User: The target is a WXG100 family type VII secretion target from Lachnotalea sp. AF33-28.

Target sequence: MTGEEIDREYQRAAMRAEELESLAAGLRRLSGEEYESALSDIRCAWRGESAQQYLRRANELSQEIMHCSAELLMSAQSLRAEAAAVRDAKKRAAVRAN

Starting nanobody, numbered sequentially along the chain: QVQLVESGGGLVQAGGSLRLSCAASGSISSINVMGWYRQAPGKQRELVATITSDGIPEYADSVKGRFTISRDNAKNTVYLQMNSLKPEDTAVYYCRHLERRGGRTSGYWGQGTQVTVSS

Model: The structures and binding effects here may be plausible, but all are computed rather than measured.

User: The first step is S53→G + I56→V in the nanobody's CDR2. S53 hydrogen-bonds to target Q77, while I56 only grazes target E21 and R80. What happens?

Model: The pair is predicted to strengthen binding and becomes the baseline. G53 bonds to Q77 through the backbone, and V56 has no lasting contact. Glycine may let the loop settle against Q77, though this step cannot separate the two mutations.

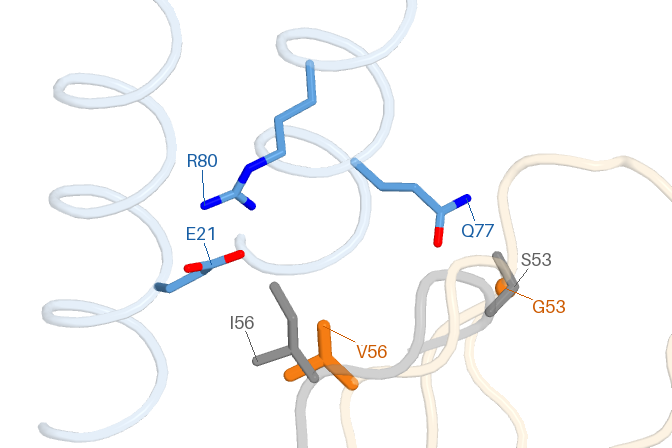
S53→G + I56→V near target E21, Q77 and R80, with old side chains gray, new ones orange and target residues blue. Only one of the repeated predictions is pictured each time, with dashes for its possible hydrogen bonds; the text goes by what most predictions agree on, which may be fewer bonds.

User: What about D54→S, next door? The aspartate rests against target Q77 and shares a backbone hydrogen bond with it.

Model: That is predicted to weaken binding, so D54 stays. Serine hardly reaches Q77, and the bond disappears. The larger aspartate probably helps hold this turn against the target helix.

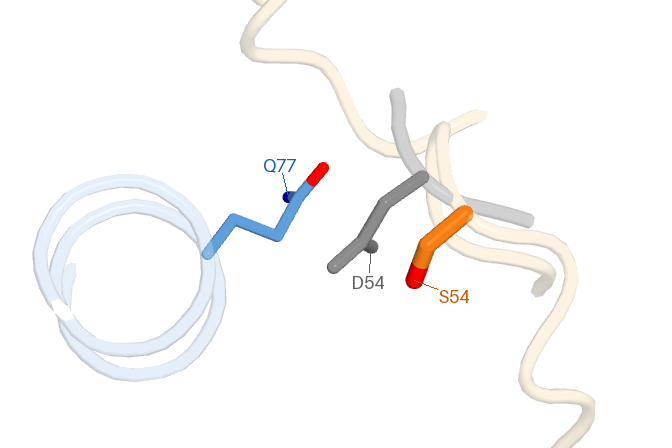
D54→S beside target Q77.

User: In CDR1, I31 lies against target M74, Q77 and S78, and N32 brushes M74 and Q77. How does I31→R + N32→H fare?

Model: Predicted binding weakens sharply, and the baseline stands. The nanobody cannot be placed reliably, so there are no new contacts to interpret. A long, charged arginine may suit the patch around target M74 poorly, but the histidine could also be responsible.

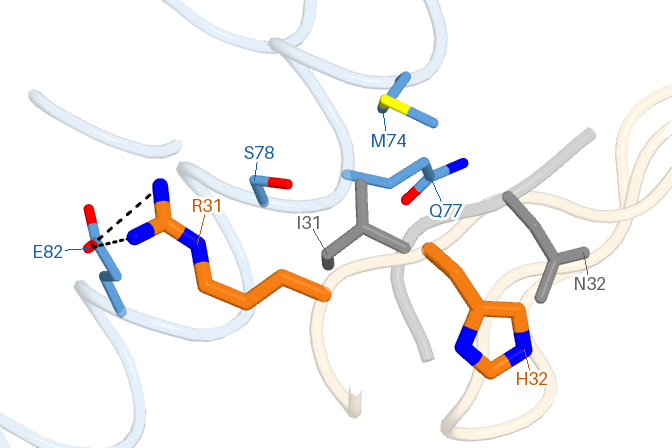
I31→R + N32→H with target M74, Q77, S78 and E82.

User: Take N32→S + T105→L. N32 has just that light contact with target M74 and Q77; T105, in CDR3, sits against target E71 and hydrogen-bonds to it.

Model: Together they are predicted to weaken binding, and neither is kept. S32 makes a backbone hydrogen bond to Q77, while L105 leans on target H67, E71 and M74 but cannot bond to the glutamate. Trading a polar partner for hydrocarbon beside a charge may cost more than the added packing returns.

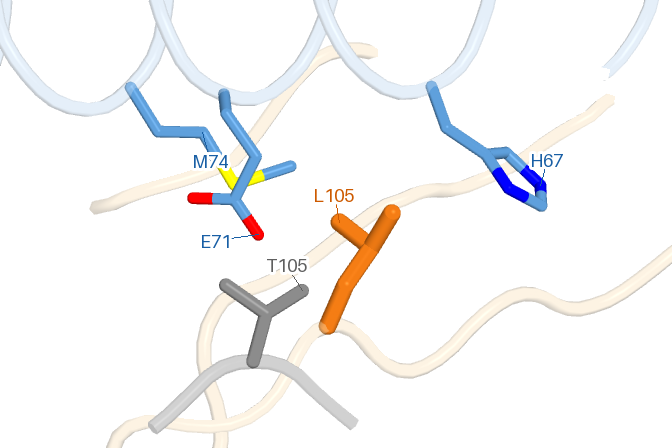
T105→L among target H67, E71 and M74.

User: And T50→N in CDR2, where the threonine makes no consistent contact with the target?

Model: It is predicted to strengthen binding greatly, giving a new baseline. N50 itself only skims target L73, which does not explain so large a gain. Elsewhere, nanobody D54 forms a salt bridge with target R80, so the asparagine may act indirectly by adjusting how CDR2 sits.

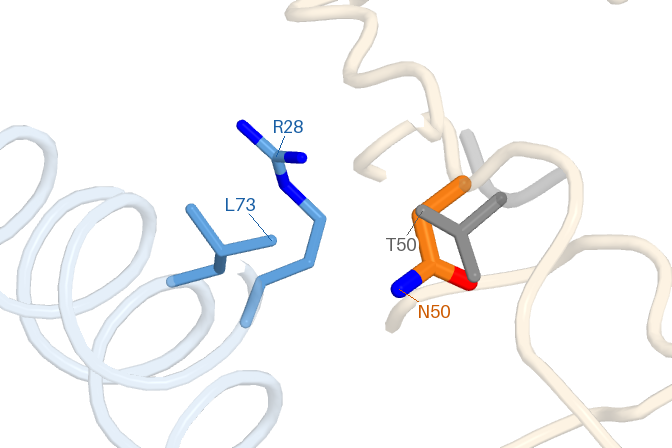
T50→N with target R28 and L73.

User: What does I31→P do, given the isoleucine's contacts with target M74, Q77 and S78?

Model: Predicted binding is essentially unchanged, and the baseline keeps I31. Proline still covers M74 and Q77, although the S78 contact goes, as does nanobody D54's backbone bond to Q77. A compact nonpolar side chain seems sufficient here.

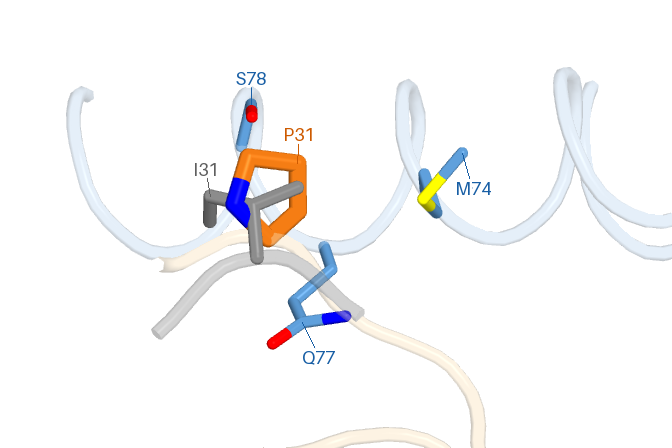
I31→P against target M74, Q77 and S78.

User: Next is V56→W + R96→Q. V56 lightly touches target E21 and R80, and R96, at the base of CDR3, lightly touches target H67.

Model: This combination is predicted to weaken binding and is dropped. Neither new residue holds a contact, and nanobody D54 loses both its backbone bond to target Q77 and its salt bridge with R80. Nanobody K64 no longer sits near the like-charged target R28, but that relief appears insufficient. The bulky tryptophan may disturb CDR2, though the glutamine's share is unknown.

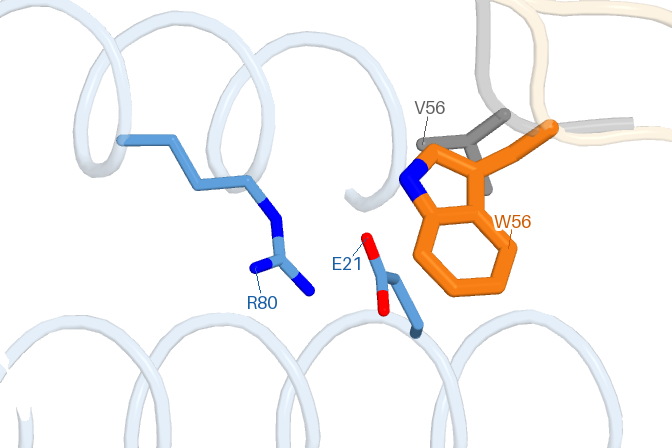
V56→W near target E21 and R80.

User: Y59, at the end of CDR2, has a backbone hydrogen bond with target R28. What comes of Y59→K?

Model: It is predicted to leave binding about the same, so the baseline holds. K59 keeps the bond, as suits an interaction that needs no particular side chain. Nanobody S30 gains a backbone bond to target Q77, and nanobody K64 is no longer close to R28, without a clear net benefit.

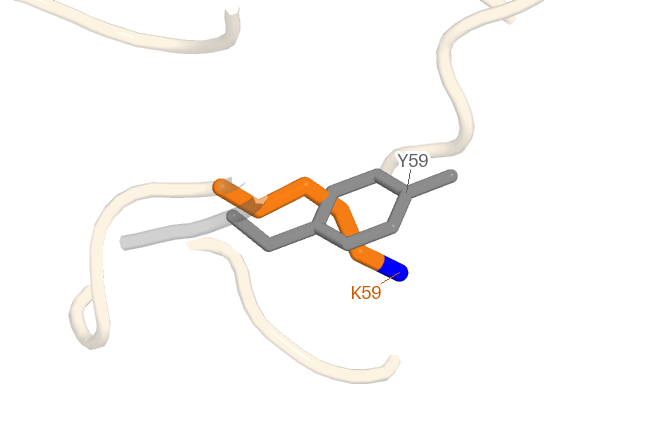
Y59→K, with no target residue close enough to be drawn.

User: Consider S30→T + I31→N in CDR1. S30 is in faint contact with target Q77, and I31 covers target M74, Q77 and S78.

Model: The prediction is weaker binding, so both are set aside. T30 remains marginal, while N31 hydrogen-bonds to Q77 and S78 but gives up M74. Exposed hydrogen bonds compete with water and may not repay lost nonpolar packing, although the threonine could contribute too.

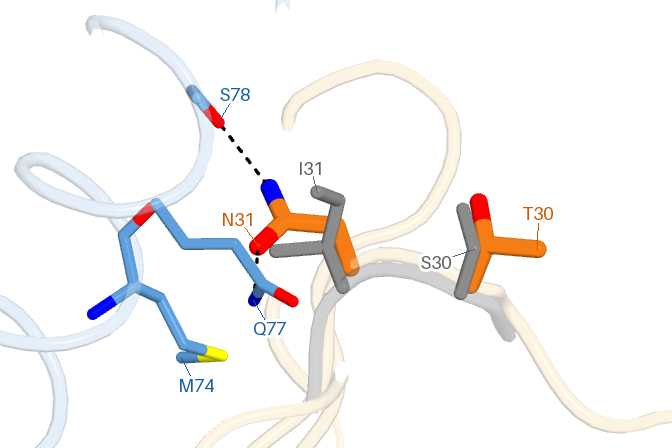
S30→T + I31→N with target M74, Q77 and S78.

User: How about I31→W + V56→H? I31 has those same partners, and V56 just reaches target E21 and R80.

Model: These are also predicted to weaken binding and are not carried forward. W31 lies on target Q77, S78 and A81, away from M74, and H56 rests on E21. Nanobody S30 gains a backbone bond to Q77, but nanobody N32 and D54 lose theirs, and the D54 salt bridge to target R80 breaks. One or both rings may push the loops out of place.

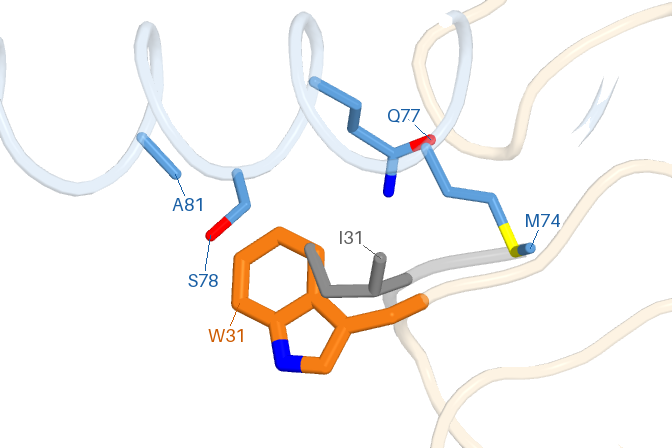
I31→W beside target M74, Q77, S78 and A81.

User: Now I31→E + R100→L. I31 sits on target M74, Q77 and S78. R100, in CDR3, forms a salt bridge with target E71, hydrogen-bonds to its backbone and to S75, and lies along M74.

Model: Binding is predicted to weaken severely, leaving the baseline in place. The nanobody adopts a different pose, with L100 against target E9, A83 and V86, and E31 just reaching target K90. Leucine cannot reproduce arginine's polar bonds, and glutamate brings charge to a partly nonpolar patch; either could unseat the original arrangement.

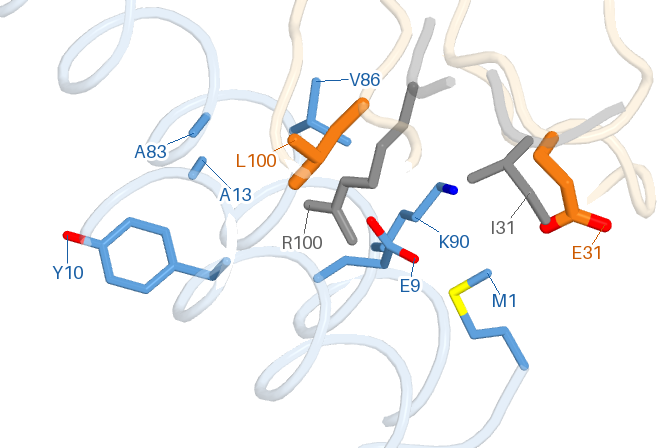
I31→E + R100→L with the old binder laid onto the new pose, showing target residues including E9, A83, V86 and K90.

User: What about E58→G + T105→S? E58, in CDR2, lies against target R28 and forms a salt bridge with it; T105 touches and hydrogen-bonds to target E71.

Model: The two are predicted to strengthen binding, and this becomes the baseline. G58 retains only a glancing contact with R28, S105 keeps the bond to E71, and the nanobody's framework Q44 gains a hydrogen bond to target N59. The salt bridge appears dispensable. Smaller side chains may let the nanobody seat better, but neither mutation can be credited alone.

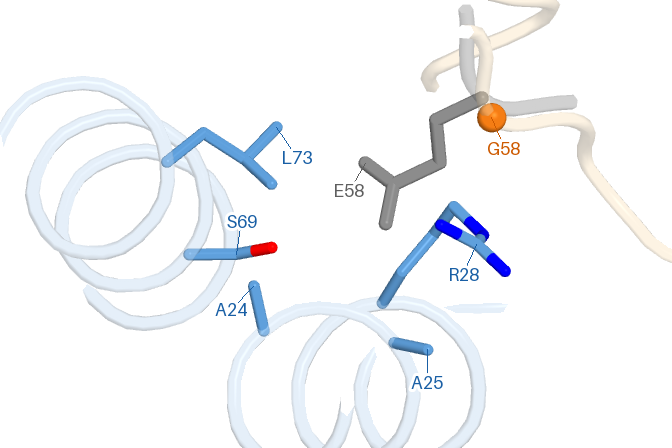
E58→G with target A24, A25, R28, S69 and L73.

User: In CDR3, R96 grazes target H67, and S105 hydrogen-bonds to target E71. What follows from R96→Y + S105→H?

Model: Weaker binding is predicted, so the baseline is retained. Y96 finds no stable partner, while H105 both bonds to E71 and rests against it. Nanobody D61 also comes near target E33, pairing two negative charges. That repulsion or the loss of R96 may matter, but the local contacts alone do not explain the decline.

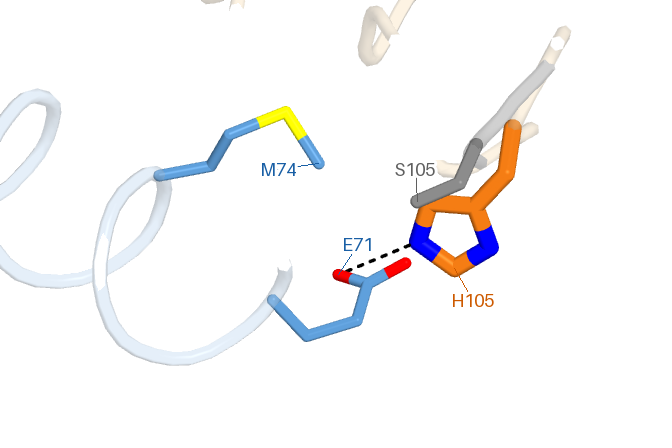
S105→H beside target E71 and M74.

User: G53→S restores the original CDR2 residue, replacing a glycine whose backbone bonds to target Q77. What is the effect?

Model: The reversal is predicted to weaken binding, and G53 stays. Serine hydrogen-bonds to Q77, but nanobody I31 loses target S78, and nanobody D54 loses its salt bridge with target R80. This isolates a preference for glycine, probably because even a small side chain shifts the neighboring contacts.

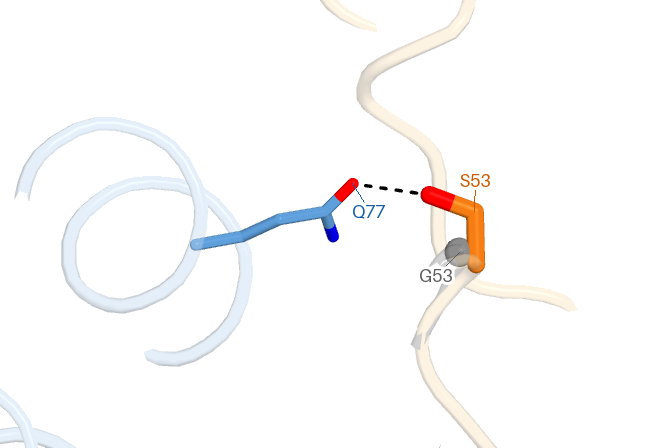
G53→S beside target Q77.

User: And S30→N + Y59→K? S30 brushes target Q77, and Y59 has its backbone bond with target R28.

Model: This pair is predicted to weaken binding and is not adopted. N30 still only brushes Q77, and K59 loses the bond, merely skimming target A25 and R28. Nanobody Q44 also loses its bond to target N59, though nanobody K64 is no longer near R28. Y59→K was neutral on an earlier baseline, so the cause could be N30 or the lysine's changed surroundings.

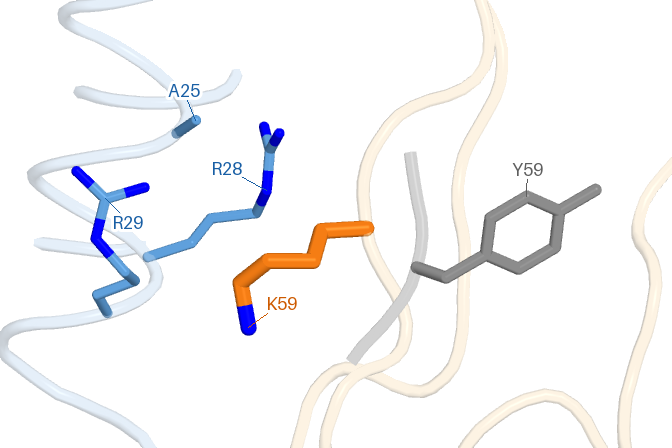
Y59→K near target A25, R28 and R29.

User: What of N32→S + R100→T? N32 has a backbone bond to target Q77, and R100 engages target E71, M74 and S75.

Model: Predicted binding weakens dramatically, and both are discarded. The pose changes: S32 has no persistent contact, while T100 bonds to target S78 and rests against S78, L79 and E82. Both variants lacking R100 move away from the original pose, suggesting that it is an anchor, although each carries a second mutation.

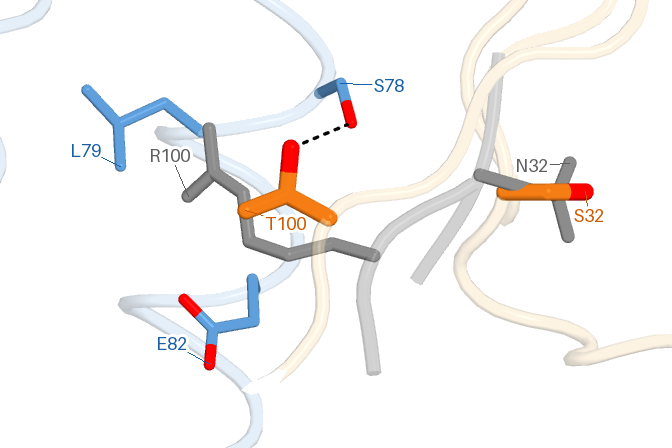
N32→S + R100→T with the old binder laid onto the new pose, showing target S78, L79 and E82.

User: Which design comes out best overall, and what does this target want?

Model: The best carries T50→N + S53→G + I56→V + E58→G + T105→S. It has a confidently modelled interface and is predicted to bind far more strongly than the starting nanobody.

Final sequence: QVQLVESGGGLVQAGGSLRLSCAASGSISSINVMGWYRQAPGKQRELVANITGDGVPGYADSVKGRFTISRDNAKNTVYLQMNSLKPEDTAVYYCRHLERRGGRSSGYWGQGTQVTVSS

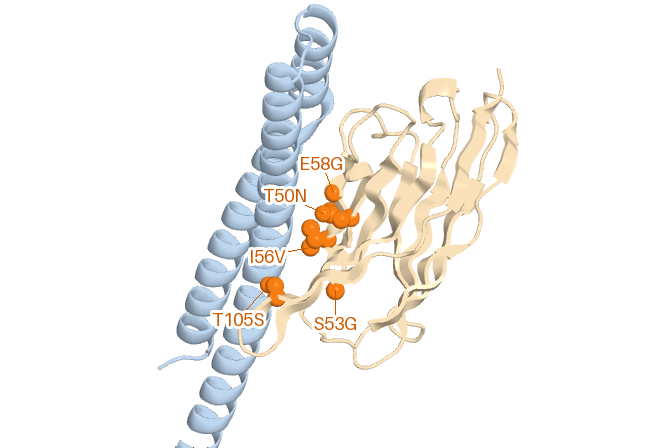
The whole final complex, with the target pale blue, the nanobody pale orange and side chains that differ from the start as orange spheres.

The predictions favor a binder that follows the target helix from M66 to R80. In CDR3, they favor arginine at 100 for target E71 and S75, and a small hydroxyl-bearing residue at 105 for E71. Target M74 suits a compact nonpolar residue at nanobody position 31, with nanobody V33 and L98 adding packing along the helix and framework Y37 covering target M66.

In CDR2, the favored residues are asparagine at 50, glycine at 53 and aspartate at 54, an arrangement that preserves backbone bonds to target Q77 and the salt bridge to R80. Small residues at 56 and 58 fit well, and target R28 does not appear to need an acidic partner.

The predictions argue against replacing nanobody R100, putting serine at 53 or 54, placing charged, polar or bulky residues at 31, adding rings at 56, or enlarging 105. Apart from the two serines, those cautions come from paired mutations and are less certain.